How do you cover a patch of hydrophobic side chains while satisfying the charged and polar groups around it? That is the problem at this site on a bacterial AraC family transcriptional regulator, where nonpolar strands and helices run up against loops carrying aspartate, serine and threonine. Every structure and outcome here is computed, and none has been tested at the bench.

The target: MAADVNDTSTVRLASGPRLVLARADVGAAGHIVQRSDLTSRRVVVDQATLILVEEGRKRIRWSGGECIASAGEAISLQAGEVVDISNTPGPSGAYRALWICWCPELLDVIRPVPRHSSPRVAHHKALNESFRASFYRAFDSLGEADDLPASIATHRLEEVLLWLGERAFRFSQPAPASLGQRIRRLLSSDPSAEWSMESVAHETATSVPTLRRRLTAEGIAFRDLVQDVRMSHALTLLQNTDTSVLEVALATGYASPSRFTARFRARFGYLPTDVRGEHRGRKRSTV

The starting design, a 64-residue minibinder with three helices: LSPKRRSNRRAGRIILRTLARALRTGDLAAARRALEALKRQKRRNGFTDMIISFAELEVRRMGQ

The two are predicted to dock like this:
């Protein structure tokens, strides 16, 4: 029913200067603000994502190369890629970016289909005003709750994919997942759960001996994989919301902020508050 | 799609729309119920998991 679509599809998932918007069946978008010059190593890209840098710079390093996007430029990231990310604040003291991701069904329908695989990471320089306008309009459509039909929001998000296609980029269709990818995907579906070898084996339709053999072959301890998924999830929440460190810790399976902070620092080399610059804010000097 | 897969996807979309309505209107109890129903869904994609993660934070905020 047409009237139901407008009332039921849009939700604001975070508020404040860091914003996350989503429409079921369409897509999601957010606004990242980071005030520290930080590098996050070995981050697994969970969602196919287009990032538009508004202020500062984003550097991505991956197995296929390196790129640096400045204000007004964009980066597209394929899901499953492992990257090193550096966000460098601009002259105002902040790194600012917007991101969009699409409901997977939308990625399946985009035409034309390239004859060759798109890059795993692509740097989009020299964006014309029409592309940027399309990006902002699509971003805004995910926040227009009651008055915008889902079909119109879908068209706006699809237009951005068409602009990427004109630049010879398309987000890849899913390939059959390896066991390792299935395990990571499963852990990511509920990072706070008490995962065990037994529960993972059950959920992946495999045996514990097979799971152990696979992890051993990859040199991975199960506990370390669970903790890595939790820490990567925490980084995403810290970058995209203003939610307290306590709430982020709880959402990632830690009962206390102190333990969470210690684990986060061990993984990334900096504090959760450094992602947002909250403790850094008492020092306002610039060069 | 198989009839079971089509039914499961439709059920998942209905729950997501229920969650969205509950969050928009501030109906915490409905939001909690919808969120728990989404968490029990099998064969979720990463997009749905992302929505669950952010919605869980918003539900906790609403309950404070």
């Amino acid at each position: 029913m047409a009237a139901d679509v407008n009332d039921t599809s849009t939700v604001r998932l975070a508020s404040g200067p860091r914003l996350v918007l989503a429409r079921a069946d369409v897509g999601a978008a957010g606004h990242i603000v980071q005030r520290s010059d930080l590098t996050s190593r070995r981050v697994v890209v969970d969602q196919a994502t287009l990032i538009l840098v508004e202020e500062g710079r984003k550097r991505i390093r991956w197995s296929g190369g390196e790129c640096i996007a400045s204000a007004g430029e964009a980066i597209s990231l394929q899901a499953g890629e492992v990257v090193d990310i550096s966000n460098t604040p601009g002259p105002s003291g902040a790194y600012r970016a917007l991101w969009i991701c699409w409901c997977p069904e939308l990625l399946d329908v985009i035409r034309p289909v390239p004859r060759h695989s798109s890059p795993r990471v692509a740097h989009h320089k020299a964006l014309n005003e029409s592309f940027r306008a399309s990006f902002y309009r699509a971003f805004d459509s995910l926040g227009e709750a009651d008055d915008l039909p889902a079909s119109i929001a879908t068209h706006r998000l699809e237009e951005v994919l068409l602009w990427l296609g004109e630049r010879a980029f398309r987000f890849s269709q899913p390939a059959p997942a390896s066991l390792g990818q299935r395990i990571r995907r499963l852990l990511s579906s509920d990072p706070s759960a008490e995962w065990s070898m037994e529960s993972v084996a059950h959920e992946t339709a495999t045996s514990v001996p097979t799971l152990r053999r696979r992890l051993t072959a990859e040199g991975i301890a199960f506990r370390d994989l669970v903790q890595d998924v939790r820490m990567s999830h925490a980084l995403t929440l810290l970058q995209n919301t203003d939610t307290s460190v306590l709430e982020v810790a709880l959402a990632t399976g830690y009962a206390s902020p102190s333990r969470f902070t210690a684990r986060f620092r061990a993984r990334f080399g900096y504090l959760p508050t450094d992602v947002r610059g909250e403790h850094r804010g008492r020092k306002r000097s610039t060069v | 799609l198989s009839p079971k897969r089509r039914s499961n996807r439709r059920a998942g979309r209905i729950i997501l729309r229920t969650l969205a309505r509950a969050l928009r209107t501030g109906d915490l109890a409905a939001a909690r119920r919808a969120l728990e129903a989404l968490k029990r869904q099998k064969r979720r994609n990463g997009f749905t998991d992302m929505i669950i993660s952010f919605a869980e934070l918003e539900v906790r905020r609403m309950g404070q």

Edited residues always belong to the binder, and the partners they touch belong to the target.

Trial 1 is A20->R + R21->E + L57->A. A20 rests on the target's V11, R21 grazes T8, and L57 lies against L237, T243 and E247. Relative to the running best, the trio seems to leave complex formation about the same, so the starting design stays. R20 forms a salt bridge with target D146, while E21 has no steady partner and A57 keeps only light contact. Gains and losses may cancel.

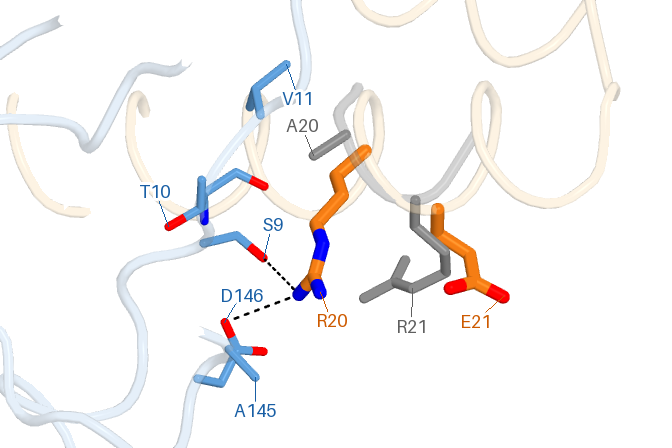
A20->R + R21->E near target V11 and D146, with the old binder overlaid on the new pose, old side chains gray, new ones orange and target residues blue. Only one of the repeated predictions is pictured each time, with dashes for its possible hydrogen bonds; the text follows the consensus of the predictions, so the two can differ.

Trial 2 is R24->M + F47->D + M50->R. R24 brushes the target's D146. In helix 3, F47 nestles among G27, A28, C101, C103 and P104, and M50 covers W99 and C101. Compared with the running best, these edits produce far looser predicted binding. No reliable pose emerges, plausibly because charges now face a largely nonpolar surface.

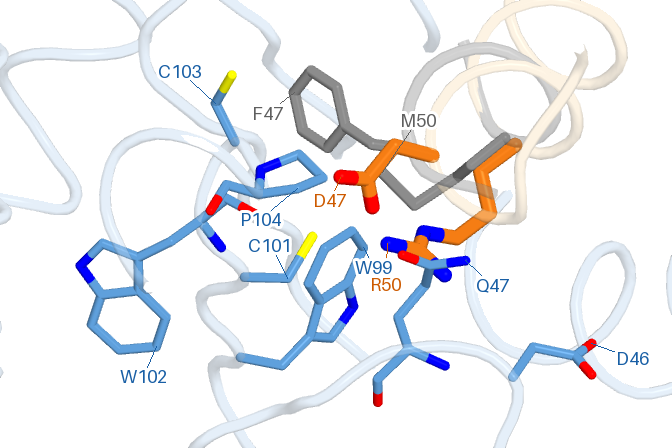
F47->D + M50->R, overlaid on the earlier pose, near target W99, C101 and C103.

Trial 3 is R21->K + L23->K + I51->F. R21 skims the target's T8, while L23 and I51 meet the strand residues V11 and A22, respectively. Per the model, binding moves downward from the running best. K23 hydrogen-bonds to the target's R12 backbone and F51 still meets A22, but the binder loses contacts with V11, P104 and H233. Added charge and bulk may disturb the fit.

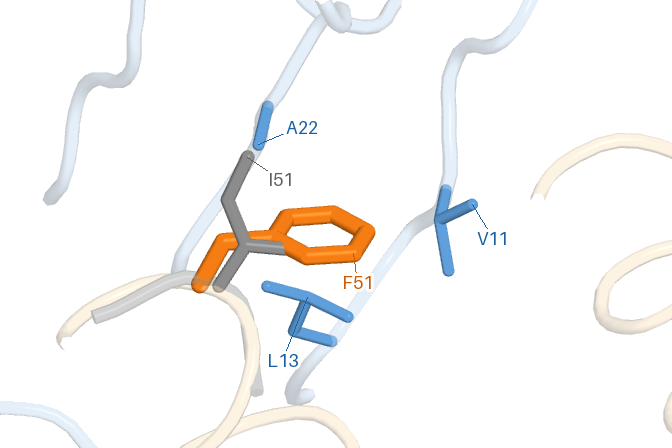
I51->F beside target V11, L13 and A22.

Trial 4 is R44->T + G46->D + F47->E. R44, in a loop, hydrogen-bonds to the target's S189 backbone. The backbones of G46 and F47 bond to Q47, with the phenyl ring beside C103. This variant's affinity is estimated to be far lower than that of the running best, and its placement is uncertain. Burying carboxylates at the start of helix 3 is probably costly.

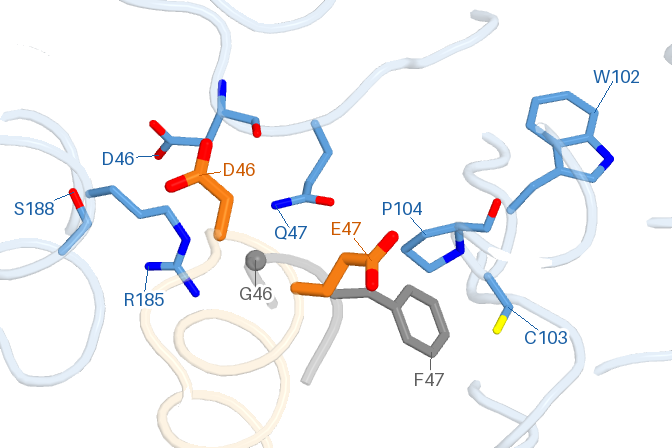
G46->D + F47->E, overlaid on the earlier pose, near target D46, Q47 and C103.

Trial 5 is R17->Y + F54->L + E58->L. R17 touches the target's T8 and pairs with D25, F54 sits among L13, V20, L237, N240 and T241, and E58 just reaches L13. Against the running best, the set likely loses heavily on predicted binding. There is no dependable pose to inspect, but leucine may underfill the space around F54, and losing the salt bridge could add to the cost.

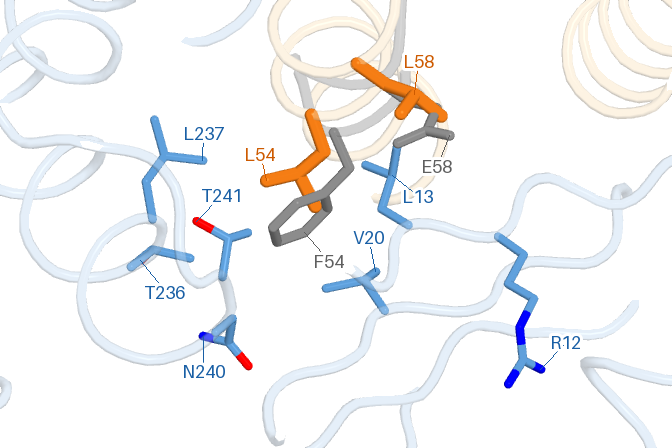
F54->L + E58->L among target L13, V20 and L237.

Trial 6 is R13->K + R24->K + Q64->Y. R13 leans on the target's D25, R24 grazes D146, and the terminal Q64 hydrogen-bonds to E247. Relative to the running best, predicted complex formation seems essentially unaffected, and the edits are not kept. K13 and K24 form salt bridges with those aspartates, and Y64 still bonds to E247. Preserving charge and hydrogen bonding probably explains the tolerance.

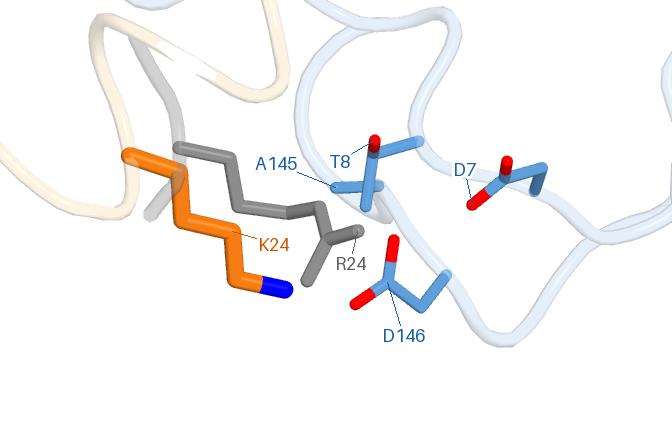
R24->K near target A145 and D146.

Trial 7 is T18->I + D49->H + L57->A. T18 has no steady partner, D49 touches the target's S189, and L57 spans L237, T243 and E247. Together the edits produce looser modelled binding than the running best. H49 stays on S189 and the A57 backbone bonds to T243, but binder G46 lets go of Q47 and M50 leaves W99. Those indirect losses may matter, though no single edit can be blamed.

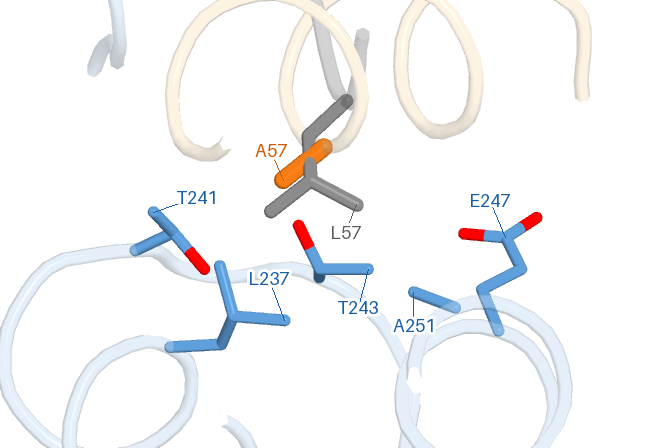
L57->A beside target L237, T243 and E247.

Trial 8 is N45->H + L57->K + E58->P. The loop residue N45 rests on the target's P104, L57 lies along L237, T243 and E247, and E58 skims L13. Computed binding drops far below the running best, with no trustworthy pose. Proline lacks the backbone NH that a helix relies on, so distortion of helix 3 is a reasonable suspect.

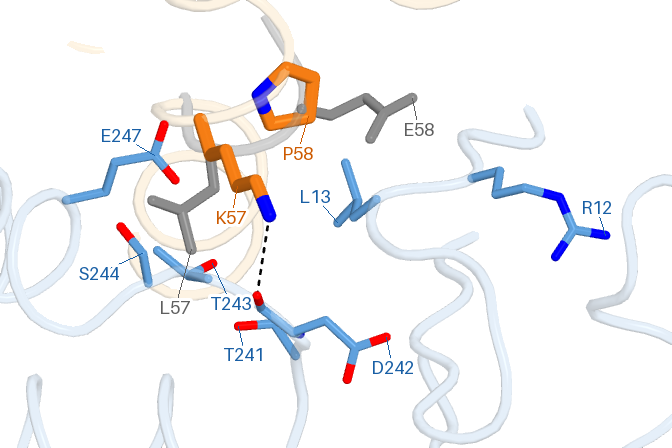
L57->K + E58->P near target L13, T243 and E247.

Trial 9 is R17->H + R24->H + F47->L. R17 pairs with the target's D25, R24 brushes D146, and F47 occupies the patch around A28 and C103. Affinity is estimated to be close to that of the running best, which stays. H17 gives up the salt bridge, H24 hydrogen-bonds to target E144, and L47 retains G27, A28 and C103. Position 47 apparently accepts a nonpolar side chain without a ring.

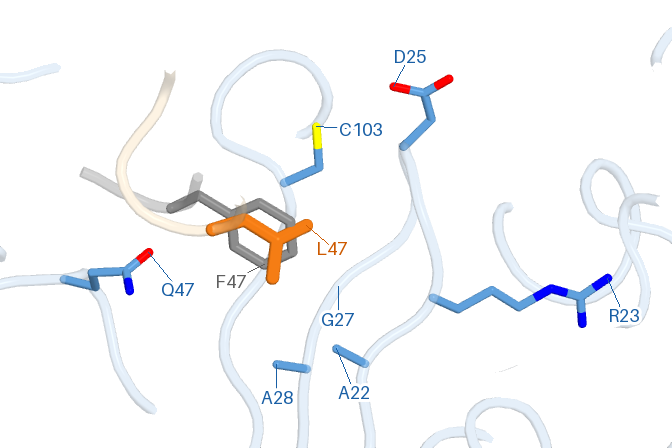
F47->L beside target G27, A28 and C103.

Trial 10 is R17->K + E58->D + Q64->F. R17 engages the target's T8 and D25, E58 grazes L13, and Q64 bonds to E247. Against the running best, the combination likely loses on modelled binding. K17 lies on T8 and S9 without the salt bridge, while D58 and F64 make only glancing contact. Lost polar bonds may contribute, along with lost packing on target C103 and W99.

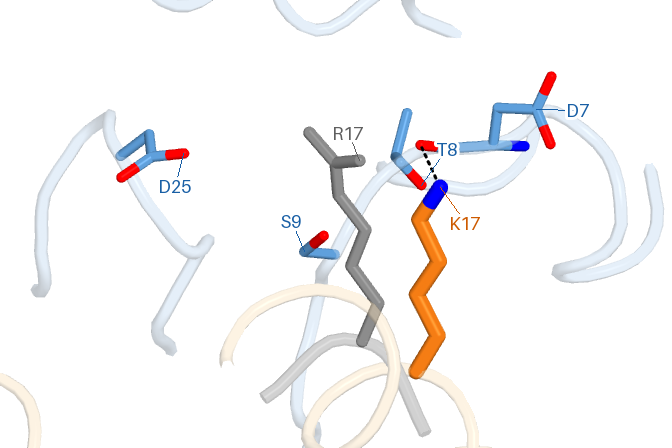
R17->K near target T8, S9 and D25.

Trial 11 is L16->A + A20->R + E36->R. In helix 1, L16 touches the target's A24 and A20 touches V11, while E36 in helix 2 has no lasting contact. Relative to the running best, the edits seem to favor complex formation in the prediction, and all are carried forward. R20 pairs with target D146 and bonds to the A22 and E144 backbones, despite the target's positive R23 nearby. A16 hardly reaches A24, and R36 remains free. Since A20->R also appeared in trial 1's tie, any benefit probably depends on its companions.

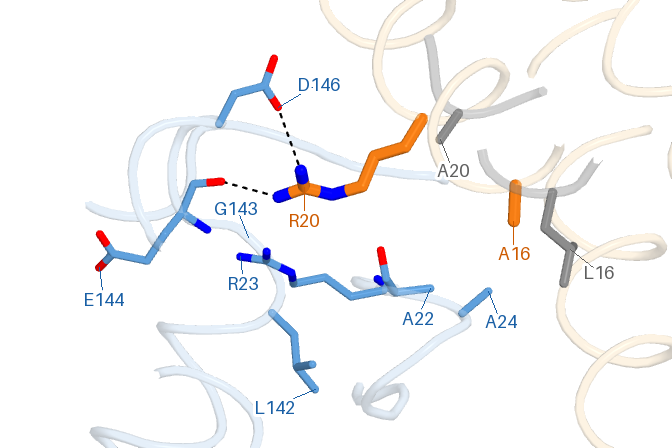
L16->A + A20->R near target A22, R23, E144 and D146.

Trial 12 is A37->R + K39->R + R44->H. A37 and K39 in helix 2 lack steady partners, and R44 bonds to the target's S189 backbone. The edits produce looser predicted binding than the new running best. R37 finds no partner, R39 grazes D190, and H44 only brushes R185 and L186. Histidine may be too short to keep the backbone bond.

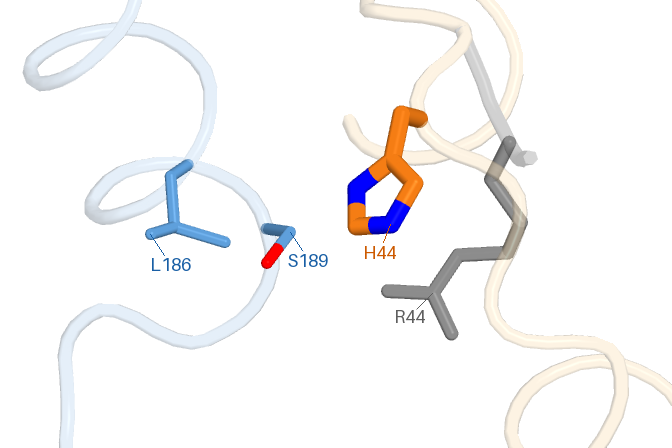
R44->H near target L186 and S189.

Trial 13 is S53->I + F54->S + R60->Y. S53 skims the target's H233, F54 bridges the strand residues L13 and V20 and the helix around L237, and R60 lies against E247. Per the model, binding moves sharply downward from the running best. No pose is convincing, but a small, polar serine would likely leave F54's pocket unfilled, consistent with trial 5.

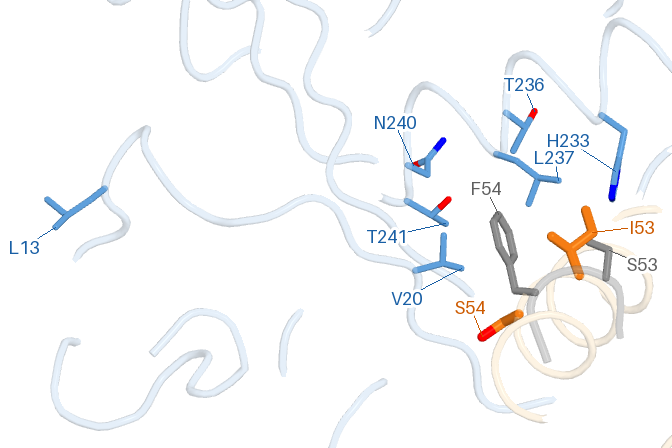
S53->I + F54->S among target L13, V20, H233 and L237.

Trial 14 is T48->I + D49->N + L57->A, all in helix 3. T48 has no regular partner, D49 meets the target's S189, and L57 rests on L237 and T243. The variant's affinity is estimated to be higher, and it becomes the running best. I48 grazes A24, N49 keeps S189, A57 makes light contact, and binder F54 now reaches target W99. Helix 3 may settle more snugly, but L57->A has also accompanied a tie and a loss, so it cannot take the credit.

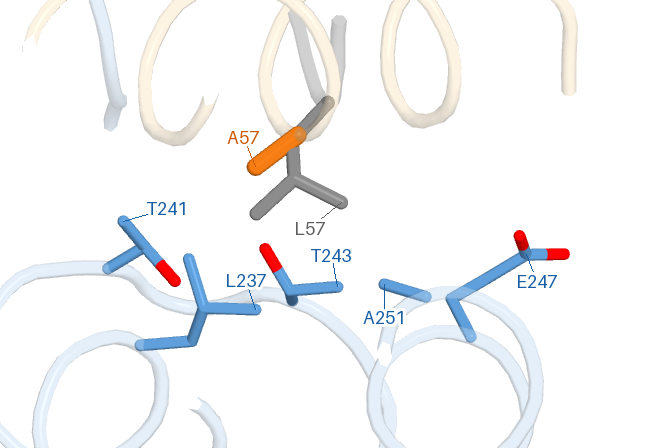
L57->A near target L237, T241 and T243.

Trial 15 is A37->R + K39->R + Q41->E. None of these helix 2 residues has a steady hold on the target. Against the running best, the set likely wins on predicted binding, and it is kept. R39 bonds to the target's S189 backbone and lies against D190, while R37 and E41 stay unengaged. The pose shifts, bringing binder K4 and R5 onto target E105 and taking binder R20 away from target R23. Trial 12 shared both arginine edits, so the difference may come from keeping R44, adding E41 or inheriting trial 14's edits.

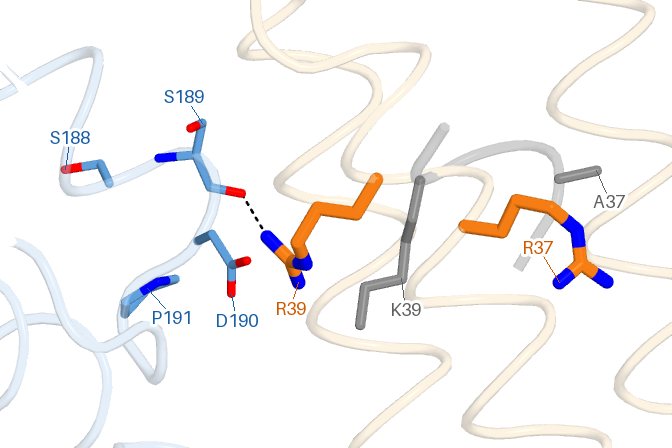
A37->R + K39->R with target S189 and D190.

The overall best combines the edits of trials 11, 14 and 15. Its interface is modelled with confidence, and it is predicted to bind far better than the start.

Its sequence: LSPKRRSNRRAGRIIARTLRRALRTGDLAAARRALRRLRREKRRNGFINMIISFAEAEVRRMGQ

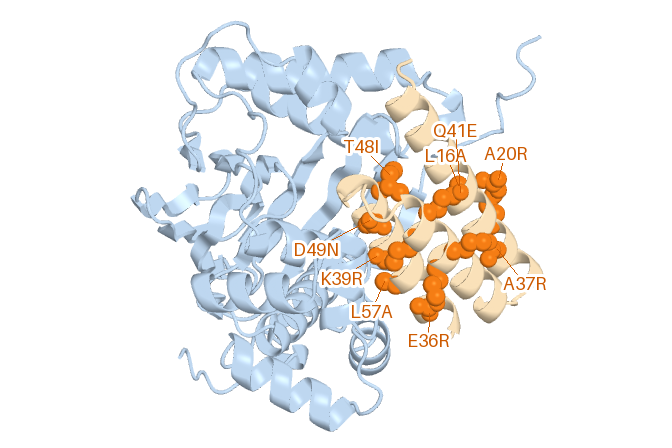
The final complex, with the target pale blue, the binder pale orange and side chains that differ from the start as orange spheres.

So what does this target want? The predictions favor a nonpolar face on binder helix 3: phenylalanine at 54 between the target's strands and helix, phenylalanine or leucine at 47, and isoleucine at 51. Position 57 can be as small as alanine in a suitable setting. Around that core, they favor long, basic side chains, with binder R9, R43 and R60 pairing with target D25, E203 and E247, and binder R5 and R39 bonding to the target's backbone.

They disfavor charges at binder positions 46, 47 and 50, a smaller residue at 54, proline within helix 3 and, more tentatively, replacing R44. Because the edits came in groups, each of these preferences is an inference from combinations.